# Fitting a minibinder to a bacterial OsmC family protein

A lone phenylalanine marked one side of the site on the target, a bacterial OsmC family protein. The 67-residue minibinder laid its helix against that ring and paired its fourth strand with a target strand across the site. All structures and binding changes here were computed, not measured in the lab.

Target: MKVVLESGSGIRLEVAGDGFEIMSEDGDISPYHLLAASLASCTALTVGSWAQGAGIGTDHLTISVTWRMVEDRPKRVAHIEQTLHWPELPSDRLETADRVAKLCPIHATLNAGTVATSRVALDASQKS

Starting binder: GPSENEVEVEVKVGDKESTVRRKDPSMALLIAILKGFQLAKENPEAEKIELDIEWPNGSKIKIEIHQ

Computed backbone of the complex, before any changes:
Amino acid sequence: MKVVLESGSGIRLEVAGDGFEIMSEDGDISPYHLLAASLASCTALTVGSWAQGAGIGTDHLTISVTWRMVEDRPKRVAHIEQTLHWPELPSDRLETADRVAKLCPIHATLNAGTVATSRVALDASQKS
Amino acid sequence: GPSENEVEVEVKVGDKESTVRRKDPSMALLIAILKGFQLAKENPEAEKIELDIEWPNGSKIKIEIHQ
Repeated sequence: MKVVLESGSGIRLEVAGDGFEIMSEDGDISPYHLLAASLASCTALTVGSWAQGAGIGTDHLTISVTWRMVEDRPKRVAHIEQTLHWPELPSDRLETADRVAKLCPIHATLNAGTVATSRVALDASQKS
Repeated sequence: GPSENEVEVEVKVGDKESTVRRKDPSMALLIAILKGFQLAKENPEAEKIELDIEWPNGSKIKIEIHQ
């Protein structure tokens, strides 16, 4: 995946030869929406796989995700809130489903307080 | 055919829709999310992005990303 800044404050992502213009200066979509979407998609895959093995229907399962900035200082981070509305889930499987949702690798990564590093280079390593 | 071995993700943003089909569920979701944000950029009044996932066996899950 490659991220390209465009003139006029847009962001373009290139994936598998496709390009998507996903943000603009005037838009309401932010990098936090991408983070929330990543969590929700990981949860859907993790929970969906478990449900299939357990024989539990998911046709009415909705995963709703939102985010908001936390105003705590000195850190200013977003909290991501995720709700699984799952009418088909037997009540005696609720605790297990909750644990399974939290097993998704993105959920685990965010909650462990992962390390992100950044490096600035003057040369984009255009040499192969 | 292709729907029998592919995951299908229908992307809905306001009155705009798109469909993504891939054999790999993670790739289907990745492309669907990116299309969803592209549609949201083009339709800024929409309140959410909806992803309706359907597996080859007919199982479904819905994701809603709220603004």

## Variant 1

K60F and E64F changed the binder's pairing strand, where K60 hydrogen-bonded through its backbone to target T58 and D59, and E64 lay against target T62. Together they lowered predicted affinity. Strand pairing survived, but the bond to D59 disappeared, possibly contributing.

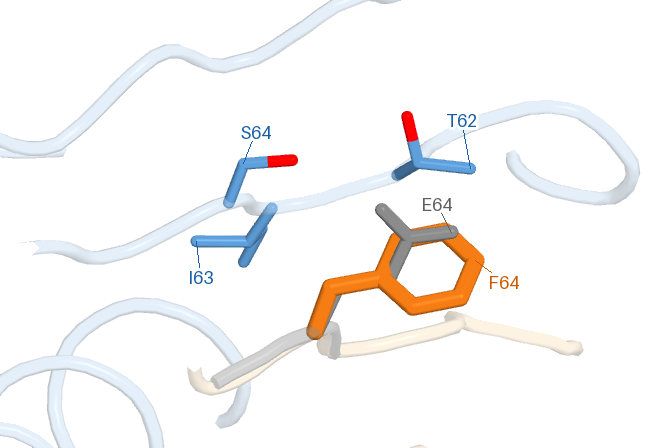
E64F beside target T62, I63 and S64, with the old side chain gray, the new one orange and target residues blue. Each close-up shows one of several predicted models, with close polar atoms joined by dashes; the discussion ignores those that don't recur across predictions.

## Variant 2

F37L, K41L, I49L and Q67D came next. Binder F37 nestled among target I22, I29, H33, L34 and A37, K41 formed a salt bridge with target E21, and I49 and Q67 reached target I29. Predicted binding was sharply down. Binder L37 fell short of target H33 and A37, and the salt bridge vanished; either loss could have mattered.

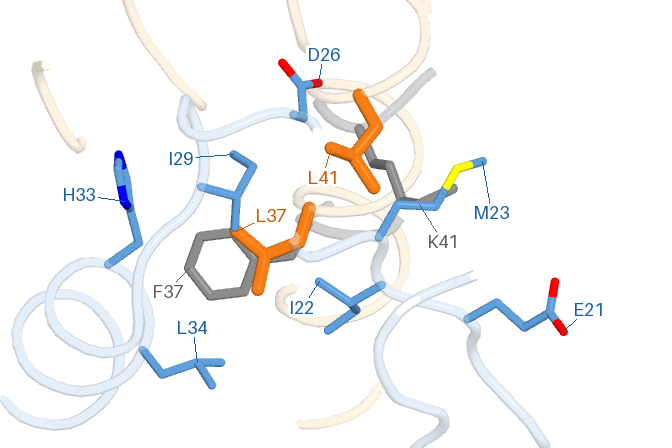
F37L and K41L near target E21, I22, I29 and H33.

## Variant 3

L29A, L34E, I61F and E64D replaced binder residues resting on target L45, F20, L61 and T62, respectively. Modelled affinity was greatly diminished versus the working design. No reliable complex emerged, though putting a carboxylate against the hydrophobic target V15 and F20 was a plausible liability.

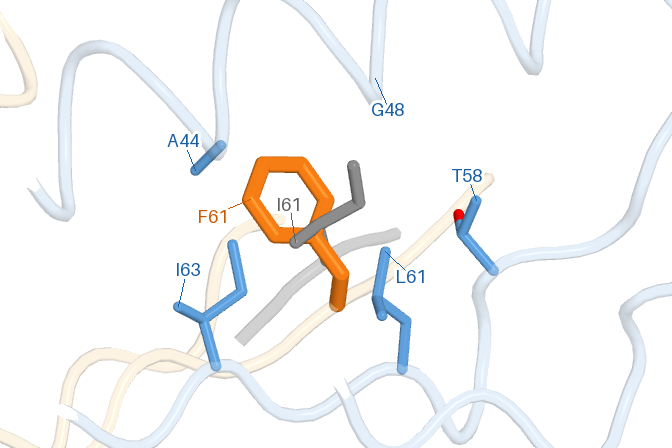
I61F amid target A44, T58, L61 and I63.

## Variant 4

K62R and E64F altered two binder residues flanking target T62. The variant was predicted to reduce affinity. Binder R62 lost its packing against T62, while F64 added target S64. Phenylalanine at 64 had now featured in two setbacks, though never alone.

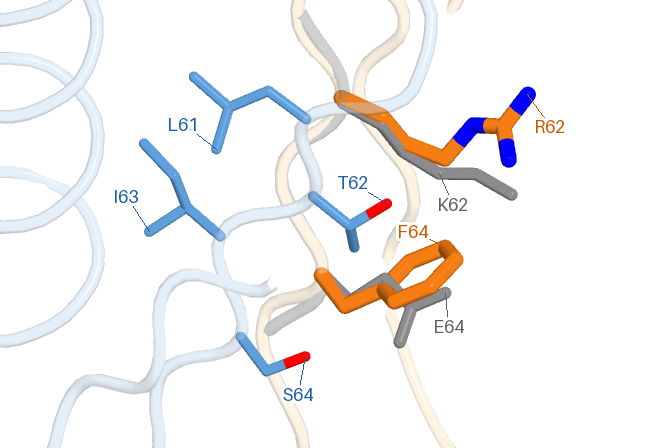
E64F and K62R along target L61 to S64.

## Variant 5

L34K and F37G changed the binder leucine covering target V15 and F20 and the ring seated between target I22 and H33. They lowered predicted affinity severely. The binder could no longer be placed with confidence, suggesting that this hydrophobic pair anchored the helix.

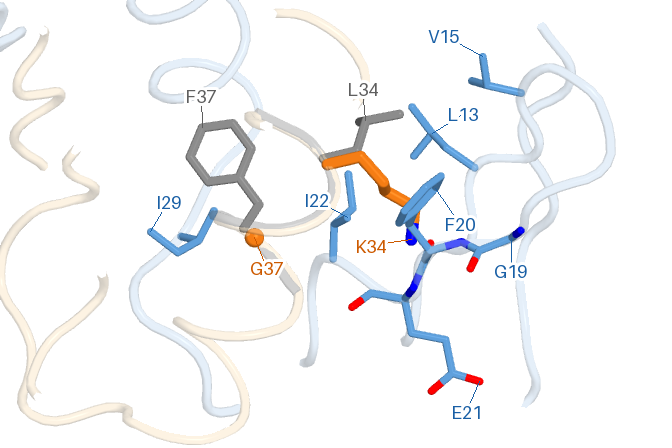
L34K and F37G laid onto the earlier design's pose, near target V15, F20, I22 and I29.

## Variant 6

This variant combined S26V, F37H, I63L and E64L. Binder S26 grazed target L45, F37 filled its pocket, I63 met target A40, S41 and A44, and E64 met target T62. Computed binding was far down. The more polar histidine lost target I22 and A37, and binder L63 lost S41 and A44, so poorer packing seemed likely.

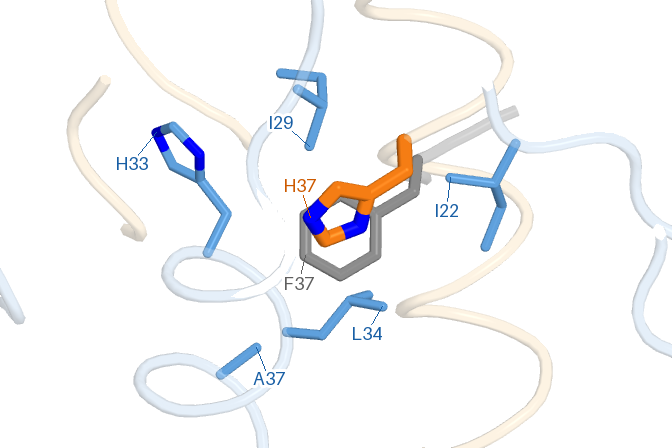
F37H among target I22, I29, H33, L34 and A37.

## Variant 7

K60R and I65Y replaced the binder lysine beside target D59 and the isoleucine against target A37 and V65. Predicted affinity diminished. The tyrosine hydrogen-bonded to the backbone of A37, but binder H66 lost its pairing with V65, as though the larger ring had pried the strands apart.

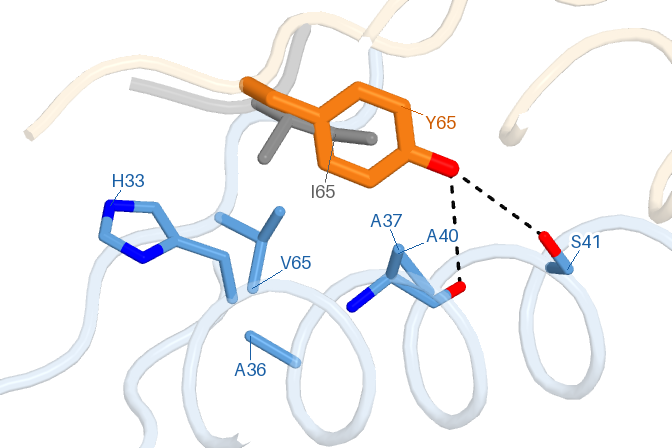
I65Y near target H33, A37 and V65.

## Variant 8

L30Y, L34A, K41Y and E64Q followed. Binder L30 brushed target V15, L34 covered V15 and F20, K41 paired with target E21, and E64 touched target T62. The modelled change strongly reduced affinity. Alanine no longer reached V15, and neighbouring helix contacts loosened, apparently outweighing new hydrogen bonds to target E25 and S64.

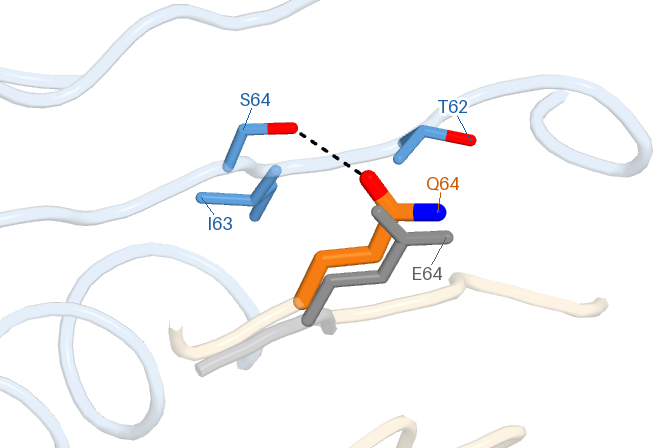
E64Q beside target T62, I63 and S64.

## Variant 9

L29I and Q38L altered the helix, where binder L29 met target S41 and L45, and Q38 touched target F20 and hydrogen-bonded to the E21 backbone. They lowered expected affinity substantially. The S41 and F20 contacts went, as did the hydrogen bond, which a leucine side chain cannot make. Both shape and polarity may have counted.

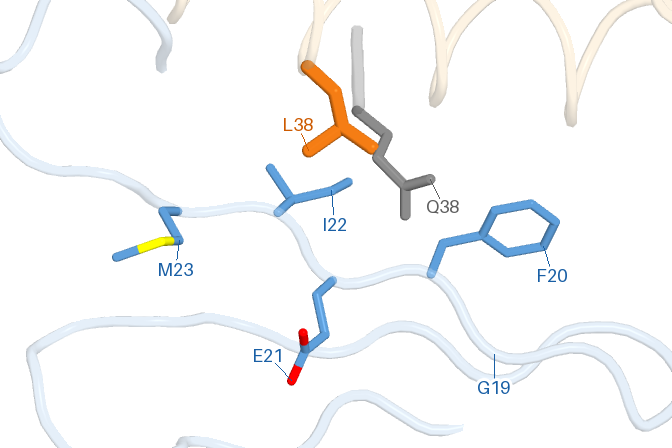
Q38L near target F20, E21 and I22.

## Variant 10

P44E, K60D and I61V changed binder residues lying near target D28, D59 and A44, respectively. Predicted binding was down. Binder D60 put a negative charge beside target D59, and the shorter valine lost A44, so repulsion and underpacking were both plausible.

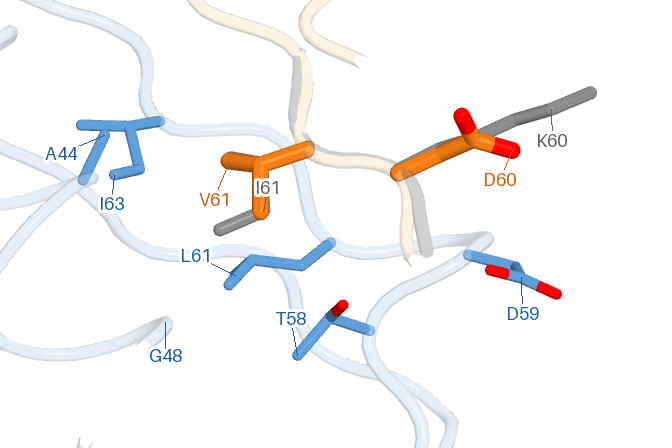
I61V and K60D near target A44, T58, D59 and L61.

## Variant 11

G1S, W55F, S59N and H66E came together. Binder G1 had no lasting contact, W55 skimmed target A44 and L45, S59 skimmed target T58 and D59, and H66 paired with target V65. Predicted affinity was roughly retained, and the starting sequence remained the working design. Binder F55 settled on L45, while E66 kept the pairing, which depends on backbone atoms.

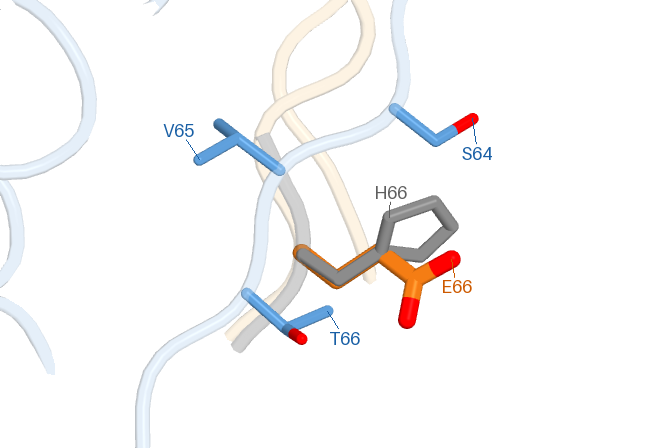
H66E beside target S64, V65 and T66.

## Variant 12

I31L, L34I, G36A and Q38V reshaped the helix. Binder I31, L34 and Q38 surrounded target F20, while G36 made no consistent contact. The variant was predicted to reduce affinity greatly. Binder L31 and K35 lost F20, and V38 lacked the hydrogen bond to target E21, suggesting that hydrophobicity needed the appropriate shape here.

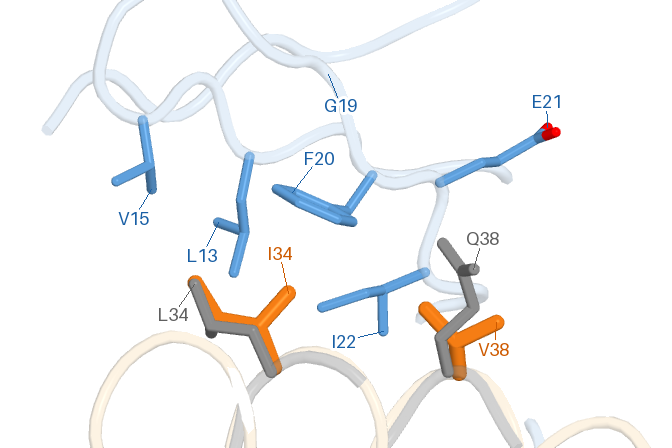
L34I and Q38V near target L13, V15, F20 and E21.

## Variant 13

Q38E, I61M and E64L changed the binder glutamine at target F20 and E21, the isoleucine among target A44, T58, L61 and I63, and the glutamate on target T62. They raised predicted affinity and entered the working design. Binder E38 kept its contacts, M61 kept all but I63, L64 added target S64, and W55 closed onto target L45. Packing probably improved, but no substitution could be credited alone.

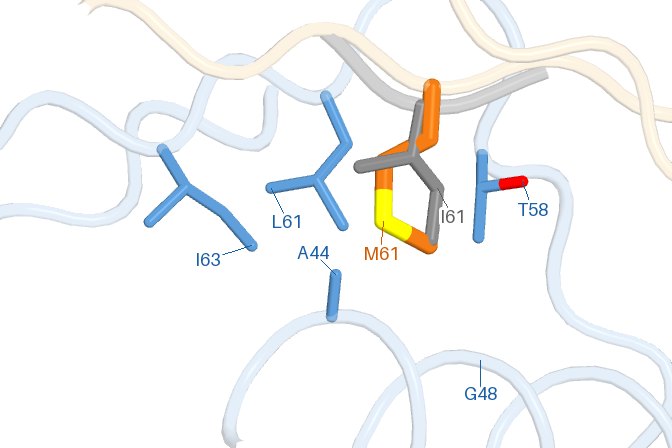
I61M amid target A44, T58, L61 and I63.

## Variant 14

R22P, L29K and K62Q came next. Binder R22 formed a salt bridge with target D18, L29 met target S41 and L45, and K62 lay on target T62. Modelled binding was steeply down. There was no dependable complex to inspect, but proline in a strand and lysine at a hydrophobic contact were both suspect.

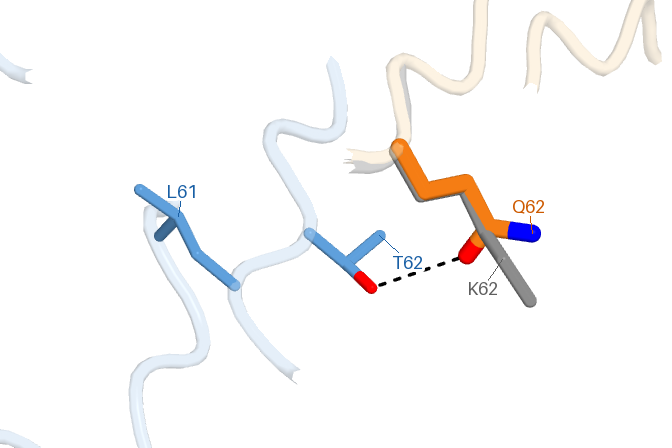
K62Q beside target L61 and T62.

## Variant 15

A40T, M61A and L64E replaced binder residues touching target I29, A44 and T62, respectively. Predicted affinity diminished versus the working design. Binder A61 lost A44 and scarcely reached target T58 and L61. The resulting gap may have outweighed a hydrogen bond from E64 to target S64.

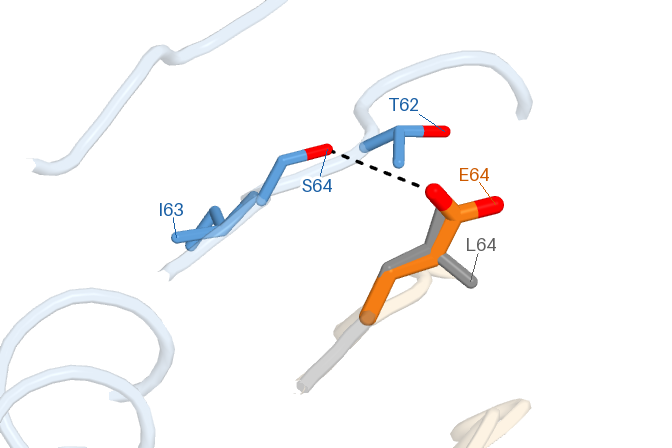
L64E beside target T62, I63 and S64.

## Variant 16

M27E and K41D changed opposite ends of the helix. Binder M27 grazed target V15, and K41, now without its salt bridge, lay along target E21 to M23. The pair was predicted to enhance affinity and was carried forward. Binder D41 hydrogen-bonded to the backbone and side chain of target S64, a likelier explanation than E27, which only brushed target A16.

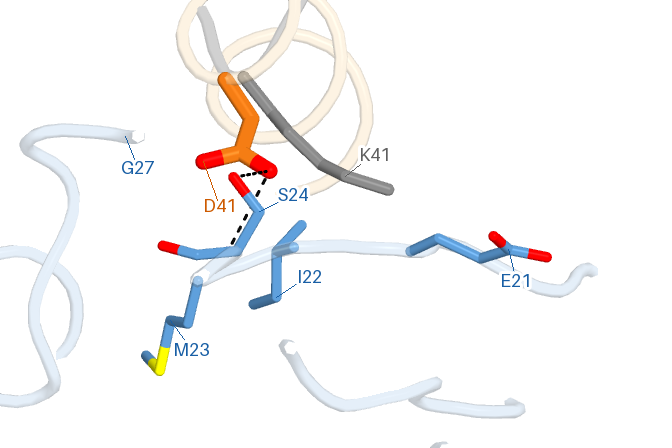
K41D near target I22, M23 and S24.

## Variant 17

K35R, N43V, K60R and Q67R followed. Binder K35, K60 and Q67 touched target F20, D59 and I29, respectively, while N43 had no stable partner. The substitutions raised computed affinity and joined the working design. Binder R67 gained a salt bridge with target D28 and a backbone hydrogen bond to target H33, while R60 extended the pairing to D59. These bonds plausibly helped, although K60R had also accompanied a loss alongside I65Y.

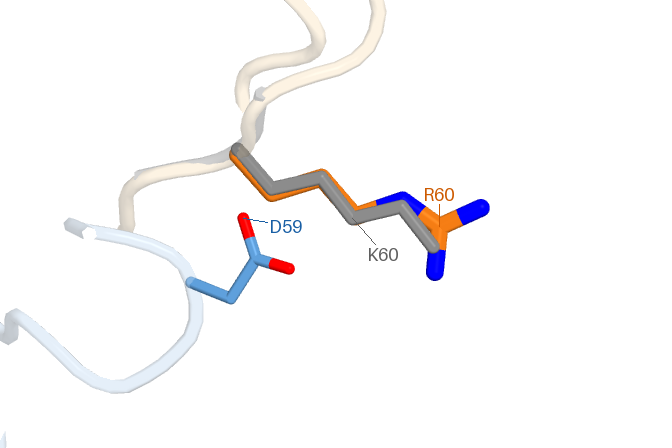
K60R beside target D59.

## Variant 18

I33L, F37L and H66Y changed the binder isoleucine on target A37, the ring among target I22, I29, H33 and L34, and the histidine on target T66. Predicted binding was down. Binder L33 and Y66 kept their contacts, but L37 lost I22 and H33, making the missing ring the leading suspect.

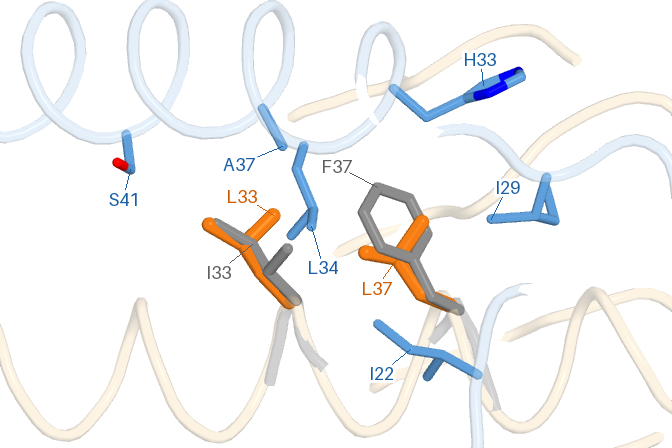
F37L and I33L near target I22, I29, H33, L34 and A37.

## What this target wants

Variant 17 was the best design, with far better predicted binding than the start and a confidently modelled interface. It carried M27E, K35R, Q38E, K41D, N43V, K60R, I61M, E64L and Q67R.

Final binder: GPSENEVEVEVKVGDKESTVRRKDPSEALLIAILRGFELADEVPEAEKIELDIEWPNGSRMKILIHR

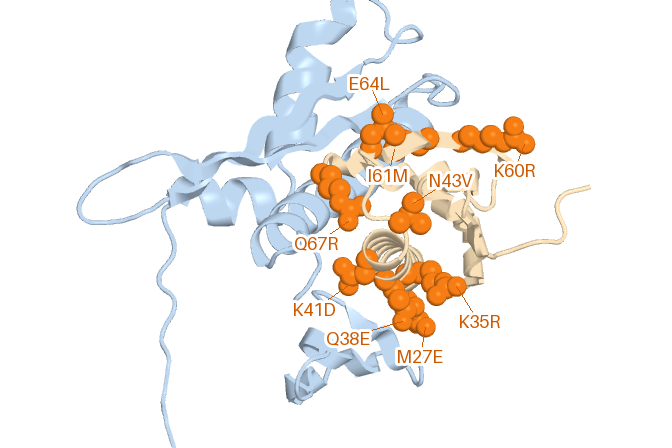
The final complex, with the target pale blue, the binder pale orange and side chains differing from the start as orange spheres.

Since substitutions always came in groups, individual preferences remained inferences. On the binder's helix, the predictions favored leucine at 29 against target L45, isoleucine at 31 and leucine at 34 over target V15 and F20, and phenylalanine at 37 between target I22 and H33. Beside these, they favored hydrogen-bonding side chains: glutamate or glutamine at 38 and aspartate at 41.

On the binder's fourth strand, they favored intact backbone pairing through 62, 64 and 66, supported by methionine at 61, leucine at 64 and isoleucines at 63 and 65. Arginines at 60 and 67 suited the acidic target D59 and D28. They disfavored designs that shrank or charged the hydrophobic anchors, put aromatic rings at 64 or 65, or placed an acid next to target D59.